# Mutating a minibinder against a nucleotidyl transferase domain

The starting design was a 92-residue minibinder that sat with two helices and part of a strand against its target, a polymerase nucleotidyl transferase domain-containing protein. All structures and outcomes here were computed, not measured in an assay.

Target sequence: MERKNHIVLPKDKIAEFCKRHHIRKLSLFGSCLHGDFGPESDIDLLVEFEPEHIPGLITLSGMEIELSEIIGRNVDLRTPEDLSRYFRKEVVESAEVQYVQ

Starting binder sequence: SNYPANAELLRENGNFRIYYYIRDGRITAIVVLKPEKAGFVIRLFNRMGKHNGKRPVIRREGDELEISLVFPSLKYKHELPKLANIVEAYVQ

This is the structural model for those sequences.
Amino acid sequence: MERKNHIVLPKDKIAEFCKRHHIRKLSLFGSCLHGDFGPESDIDLLVEFEPEHIPGLITLSGMEIELSEIIGRNVDLRTPEDLSRYFRKEVVESAEVQYVQ
Amino acid sequence: SNYPANAELLRENGNFRIYYYIRDGRITAIVVLKPEKAGFVIRLFNRMGKHNGKRPVIRREGDELEISLVFPSLKYKHELPKLANIVEAYVQ
Repeated sequence: MERKNHIVLPKDKIAEFCKRHHIRKLSLFGSCLHGDFGPESDIDLLVEFEPEHIPGLITLSGMEIELSEIIGRNVDLRTPEDLSRYFRKEVVESAEVQYVQ
Repeated sequence: SNYPANAELLRENGNFRIYYYIRDGRITAIVVLKPEKAGFVIRLFNRMGKHNGKRPVIRREGDELEISLVFPSLKYKHELPKLANIVEAYVQ
């Protein structure tokens, strides 16, 4: 049975954001894919950057703020490398893709 | 001021001043501005701190706030101009 995501993201604005920031893939993961996601929950997004354009901490934090404004909810950006090595494969494989270049 | 005399000015305009200093292999960035302009900087520094397990320190100095965050490695020095650019873009 397919789990219904309660979050609808603005696809055109997300795509524009990803192109500007050299993002190859952006996916939903975490609580938004499970039944405990509520109206005040943060949005966890898994981000994969073009290899030549990996941002540092300061730039990544700015992206979180910009994306939070686009979505209207607080956003956490994580790369696959930020995930626990024990759960990384499962999270990446189960993430719900929102943008892929 | 509550930062060392050797702190370096990174950026300033009519809305804010940004300094940094290096101590014990760490970088402290400080943004000084009026409280009514501080919301974005507090949010930005909380996000950066979250990624490094750090919290910003907020201090009042006269009619301004001094908002600082410690970066745990000198590798962040090359990103400081980007920090200044982001603050400048959002603090108007």

Binder residues M48, H51, F71, Y76, L83 and I86 gathered around L57 and I58 at the start of a target helix, where binder E79 hydrogen-bonded to the backbone. Farther along, binder F40 and L44 rested on target I65, while binder R47 and K50 formed salt bridges with target E64 and D76, respectively.

Each variant was made from the parent, the best design so far, and its mutations were carried forward only if predicted binding improved.

## L83Y

Tyrosine replaced L83, which packed against target I58 from the binder's second helix. The prediction was greatly impaired binding. No reliable pose emerged, perhaps because the larger ring could not fit beside I58.

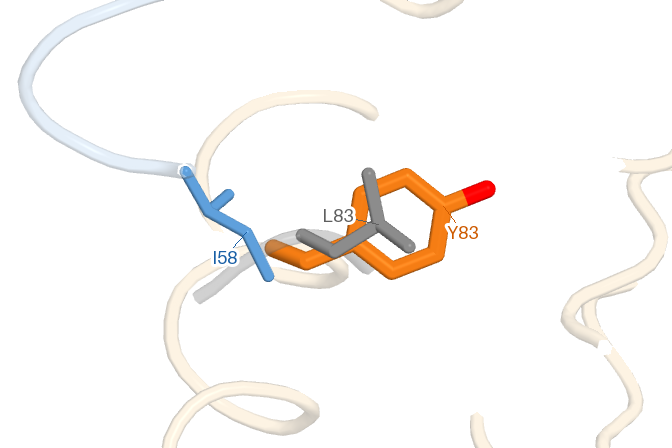
L83Y beside target I58, with the old side chain gray, the new one orange and target residues blue. These views use one predicted model apiece and draw its polar contacts as dashes; the text follows the consensus of the predictions, so the two can differ.

## L83E

The same leucine on target I58 became glutamate. This form was predicted to perform far worse than the parent. Its placement was uncertain, but burying a carboxylate against a hydrocarbon side chain would probably be costly.

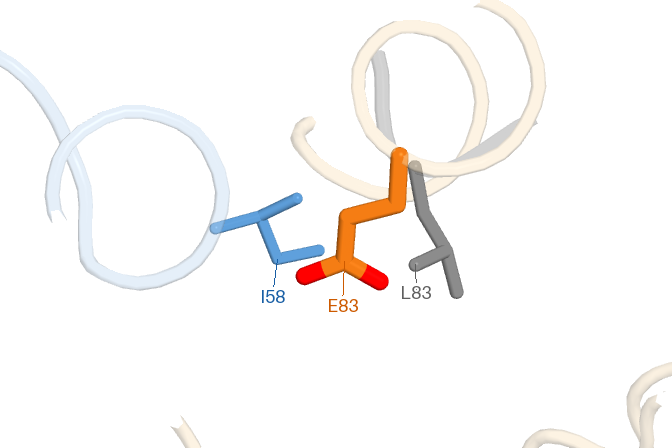
L83E near target I58, with the variant laid onto the earlier design's pose.

## I86V

Binder I86, a helical turn along and also touching target I58, was shortened to valine. The variant was expected to bind far less tightly than the parent. It had no dependable pose, suggesting that this packing was sensitive to the loss of even one carbon.

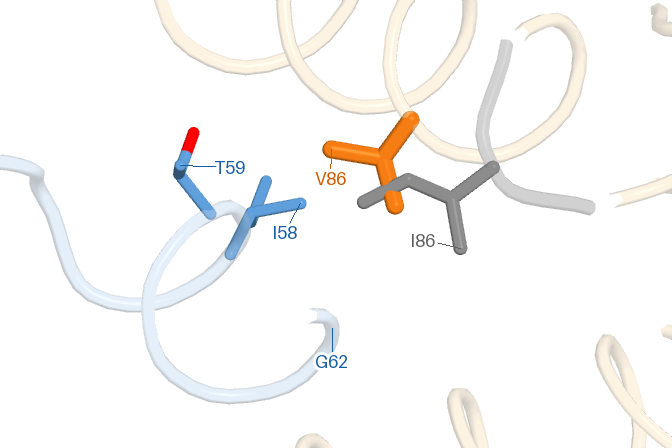
I86V with target I58, T59 and G62.

## F40Y and L83Q

In the binder's first helix, F40 on target I65 became tyrosine, while L83 on target I58 became glutamine. The computed verdict was a probable impairment. The binding geometry was unresolved. A polar residue at 83 may again have been unsuitable, although the added hydroxyl at 40 could have contributed.

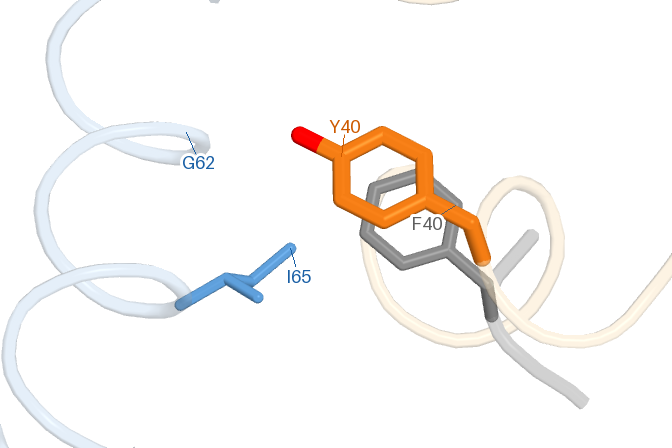
F40Y with target G62 and I65.

## F40R and Y76R

Arginines replaced F40, on target I65, and the second helix's Y76, on target L57. The resulting sequence bound with about the same modelled tightness.

The pose shifted. Binder R40 formed a salt bridge with target E64 and a hydrogen bond to the target V75 backbone, both of which binder R47 lost. R76 had no steady partner, and binder R43 paired with target D76 but approached the like charge of target R78. Gains and losses may have cancelled.

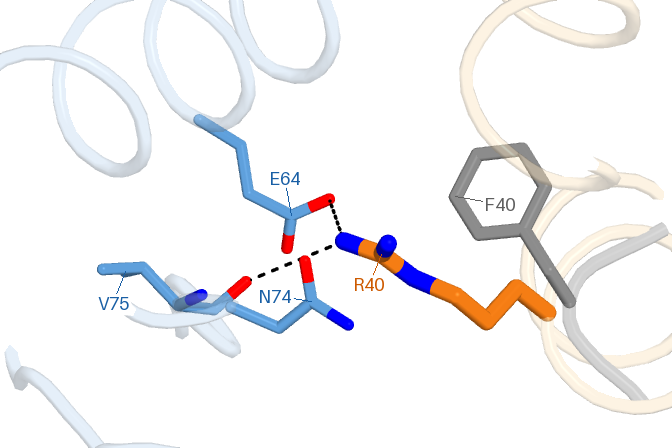
F40R with target E64, N74 and V75, with the old binder laid onto the new pose.

## K82N

K82, in the binder's second helix, only grazed target I58 and T59 and was changed to asparagine. The mutation was predicted to be roughly neutral for affinity. Asparagine remained just as peripheral, which may explain the result, although binder M48 and F71 lost their packing on target L57.

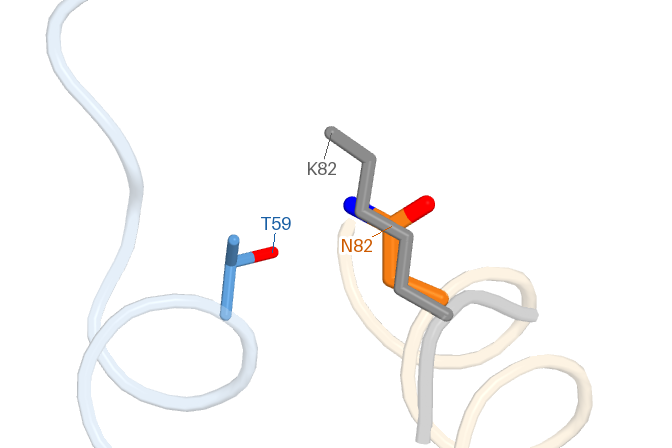
K82N beside target T59.

## M48S

Serine replaced M48, which lay on target L57 and I58 from the first helix. Predicted binding was essentially unaltered. Serine still touched L57 and hydrogen-bonded to target S61, while binder E79 gained packing on L57. These contacts plausibly made up for the smaller nonpolar surface.

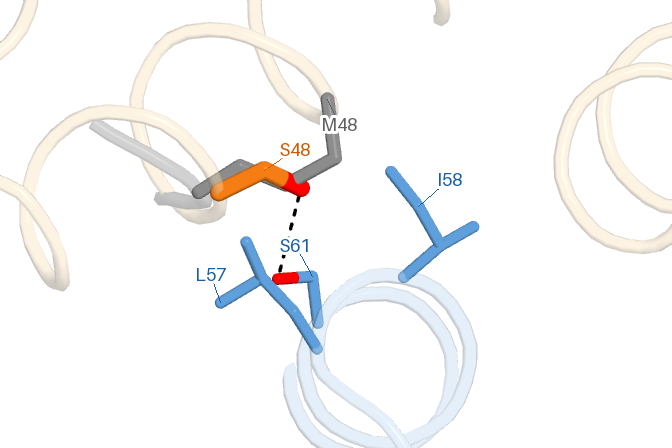
M48S with target L57, I58 and S61.

## M48V and L83D

M48, on target L57 and I58, became valine, and L83, on target I58, became aspartate. In the calculation, this form performed far worse than the parent. It could not be placed reliably. The acid at 83 recalled L83E, but the valine's part could not be separated out.

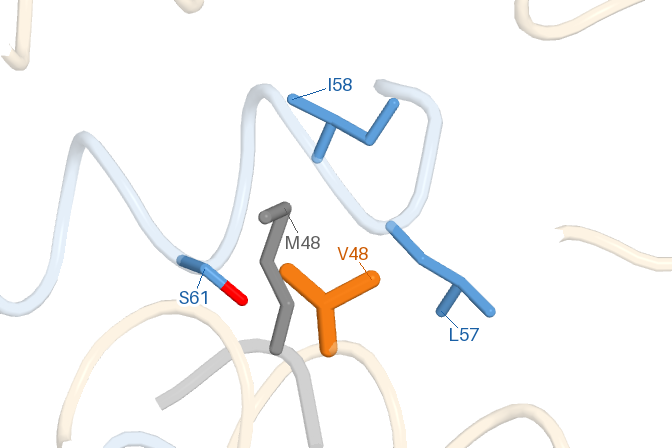
M48V with target L57, I58 and S61.

## K82L

With the starting design still the parent, the lysine skimming target I58 and T59 became leucine. This variant was predicted to bind more tightly and became the new parent. Leucine packed on both residues, and binder Y90 gained contact with target E69. A nonpolar side chain probably extended the hydrophobic cover around target I58, as asparagine had not.

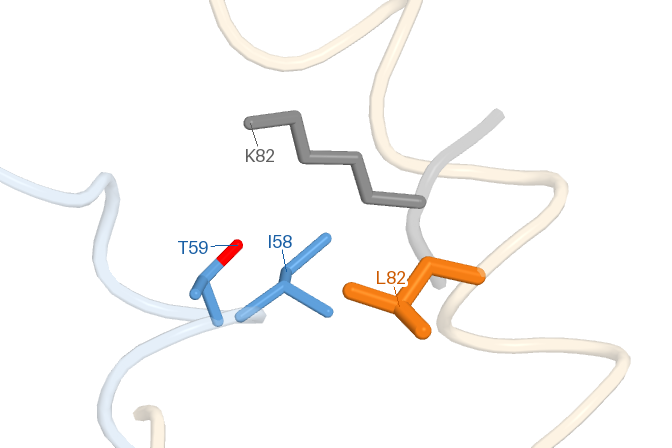
K82L with target I58 and T59.

## R47E

Glutamate replaced R47 of the first helix, which had paired with target E64 and hydrogen-bonded to target S68, N74 and the V75 backbone. The modelling pointed to a severe impairment. No credible pose remained. Reversing the charge presumably turned attraction to target E64 into repulsion and disrupted the hydrogen bonds.

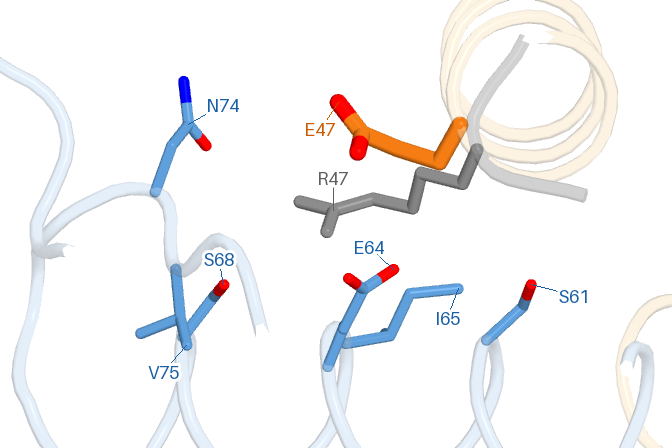
R47E with target S61, E64, I65, S68, N74 and V75.

## H51R and L80Y

H51, in the first helix, touched target L60 and hydrogen-bonded to target E64. It became arginine, while L80, which brushed target I58 from the second helix, became tyrosine. This sequence was predicted to bind more loosely.

R51 packed on target L57 and L60, paired with E64 and hydrogen-bonded to the target L77 backbone, and Y80 packed on I58. Binder K50 lost its salt bridge to target D76, but given the gains, the contacts did not readily explain the decline.

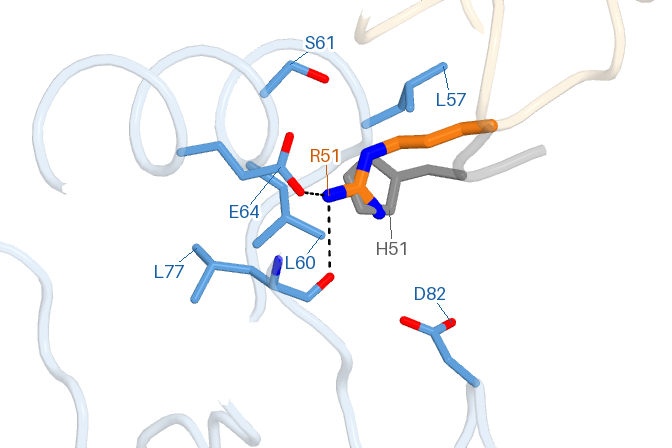
H51R with target residues L57, L60, S61, E64, L77 and D82.

## H51L and E79Q

Leucine replaced H51, next to target L60 and E64. Glutamine replaced the second helix's E79, which lay against target G56 and I58 and hydrogen-bonded to target T59. Together they sharply reduced predicted affinity. The pose was undetermined. Leucine cannot hydrogen-bond through its side chain, and glutamine lacks the negative charge that suits the start of a helix, so either loss could have mattered.

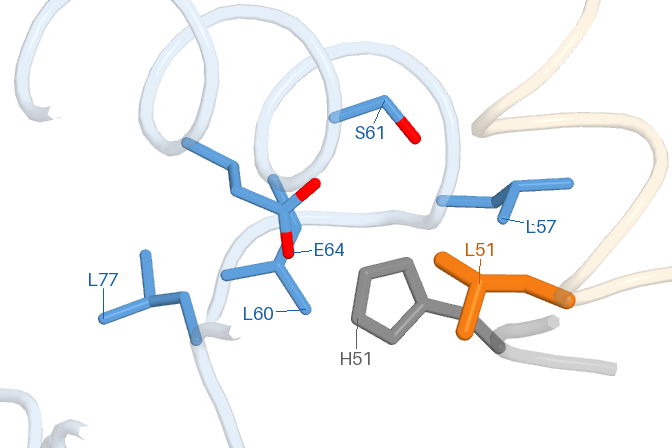
H51L with target L57, L60, S61, E64 and L77.

## L82R

L82, packed on target I58 and T59, was changed to arginine. The calculation indicated impaired binding. Like lysine, arginine made only glancing contact, so lost packing was a likely cause. Elsewhere, binder L44 and I86 gained packing, while binder H51 left target L60 and E79 lost its hydrogen bonds to target T59.

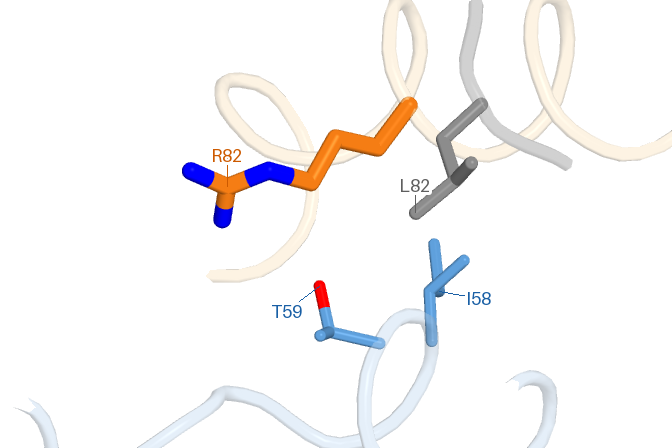
L82R with target I58 and T59.

## F40R and H51I

F40, on target I65, became arginine, and H51, by target L60 and E64, became isoleucine. This form was expected to fare far worse than the parent. No trustworthy pose was found. F40R had been tolerated alongside Y76R, which cast suspicion on H51I, though the backgrounds differed.

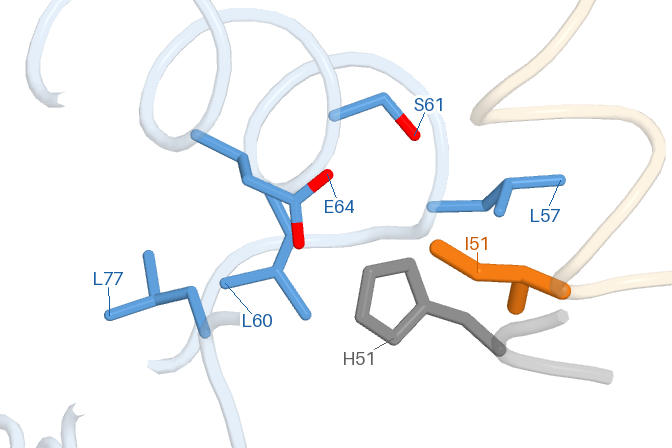
H51I with target L57, L60, S61, E64 and L77.

## H51E and F71I

Glutamate replaced H51, the hydrogen-bond partner of target E64, and isoleucine replaced F71, a strand residue resting on target L57 and I58. The variant was modelled as binding far less tightly than the parent. Its position on the target was unclear. Repulsion from E64, loss of aromatic packing, or both may have been responsible.

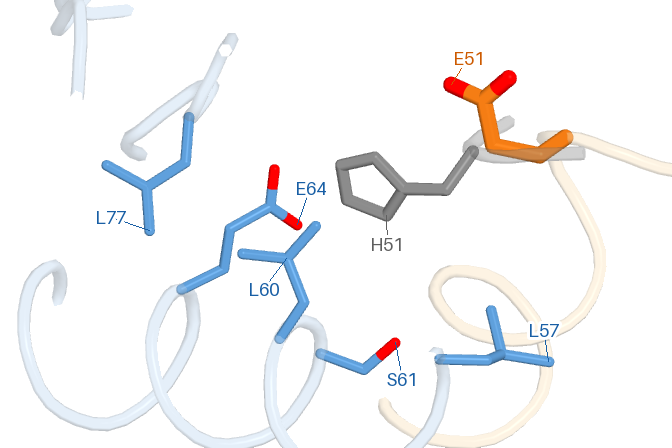
H51E with target L57, L60, S61, E64 and L77.

## L82D and Y90R

L82, on target I58 and T59, became aspartate. Y90, which reached from the second helix to touch target I65 and hydrogen-bond to target E69, became arginine. The computed verdict was a large improvement, and the double mutant became the parent.

R90 formed a salt bridge with E69, whereas binder D82 hardly met the target. Binder L44 gained packing on target S61 and I65, E79 moved its hydrogen bonding from target T59 to the I58 backbone, and H51 left target L60. The new charge pair was a plausible contributor, but neither mutation was tested alone.

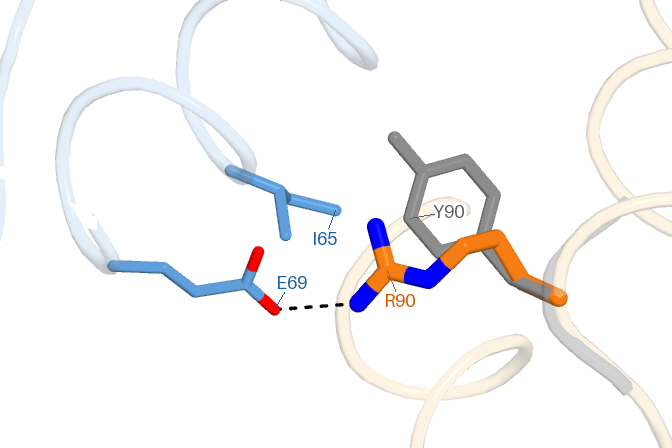
Y90R with target I65 and E69, with the old binder laid onto the new pose.

## D82S

Binder D82, at the fringe of target I58 and T59, was changed to serine. The sequence bound with much the same predicted tightness, so aspartate stayed. Serine made equally little contact, suggesting that the preceding gain did not require a negative charge here.

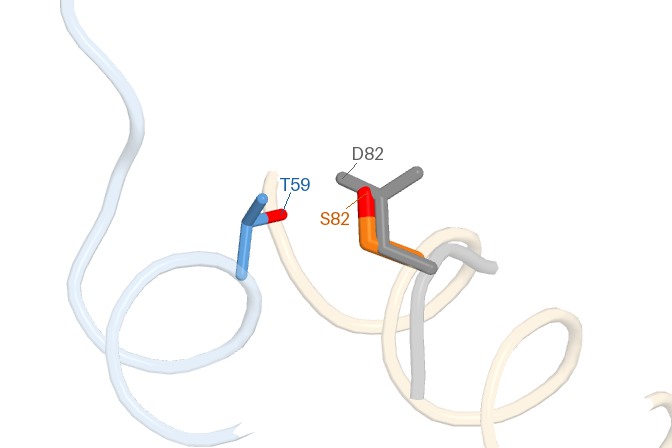
D82S beside target T59.

## N52L

Leucine replaced N52, a first-helix residue in faint contact with target L57. The mutation was predicted to enhance affinity and was carried forward. L52 packed on L57, probably burying more of its nonpolar surface. Binder R47 also gained a salt bridge to target D76 and packing on S61, giving up packing on target E64 and a hydrogen bond to S68, while binder H51 settled against E64.

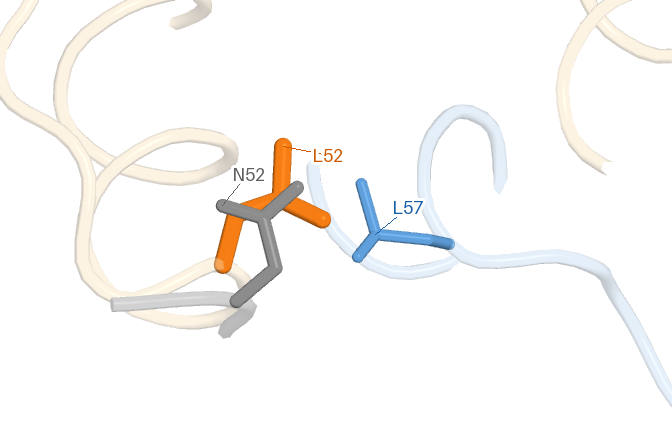
N52L beside target L57.

## L52D and E79H

L52, on target L57, became aspartate. E79, which packed on target G56 and I58 and hydrogen-bonded to the backbone of L57 and I58, became histidine. Predicted binding was greatly impaired, and the parent was retained.

D52 had no stable contact, and H79 scarcely reached I58. Among other shifts, binder M48 lost target L57 and R47 lost its bridge to target D76. Removing nonpolar cover and backbone hydrogen bonds together probably loosened the hold on this helix end, though the share of each was unknown.

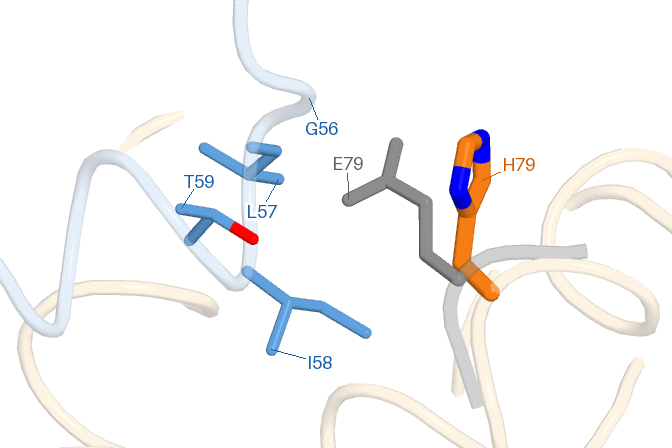
E79H with target G56, L57, I58 and T59.

## The final design: N52L, K82D and Y90R

The best design differed from the start by N52L, K82D and Y90R. It was predicted to bind far better than the start, with a confidently modelled interface.

Final binder sequence: SNYPANAELLRENGNFRIYYYIRDGRITAIVVLKPEKAGFVIRLFNRMGKHLGKRPVIRREGDELEISLVFPSLKYKHELPDLANIVEARVQ

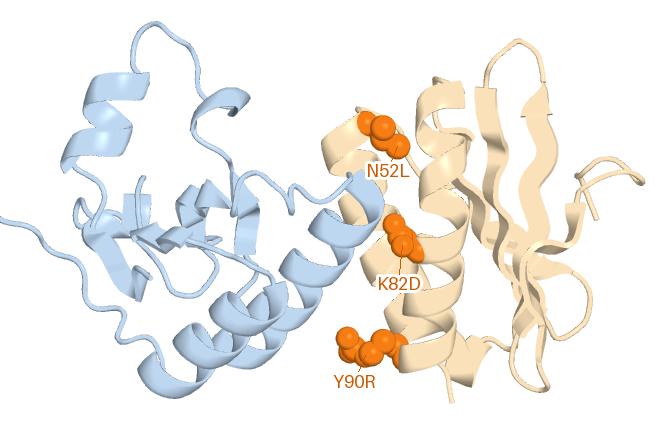
The final complex, with the target pale blue, the binder pale orange and side chains that differ from the start as orange spheres.

## What the predictions favored

The predictions favored close nonpolar packing around target L57 and I58, supplied by binder M48, L52, F71, Y76, L83 and I86, with F40 and L44 on target I65. Leucine at 83 and isoleucine at 86 tolerated none of the replacements tried, whereas position 48 accepted serine. At 82, leucine outperformed lysine and arginine while Y90 was present, but small polar residues served alongside R90.

Around this patch, the favored design set positive binder side chains against target acids: R47 at E64 and D76, K50 at D76, and R43 and R90 at E69. It also kept binder H51 beside target E64 and binder E79 on the backbone at the start of the target helix. Every variant that altered either fared worse, although each carried a second mutation. The clearest things to avoid were an acid at binder position 47, a bulky or polar residue at 83, and a shorter side chain at 86.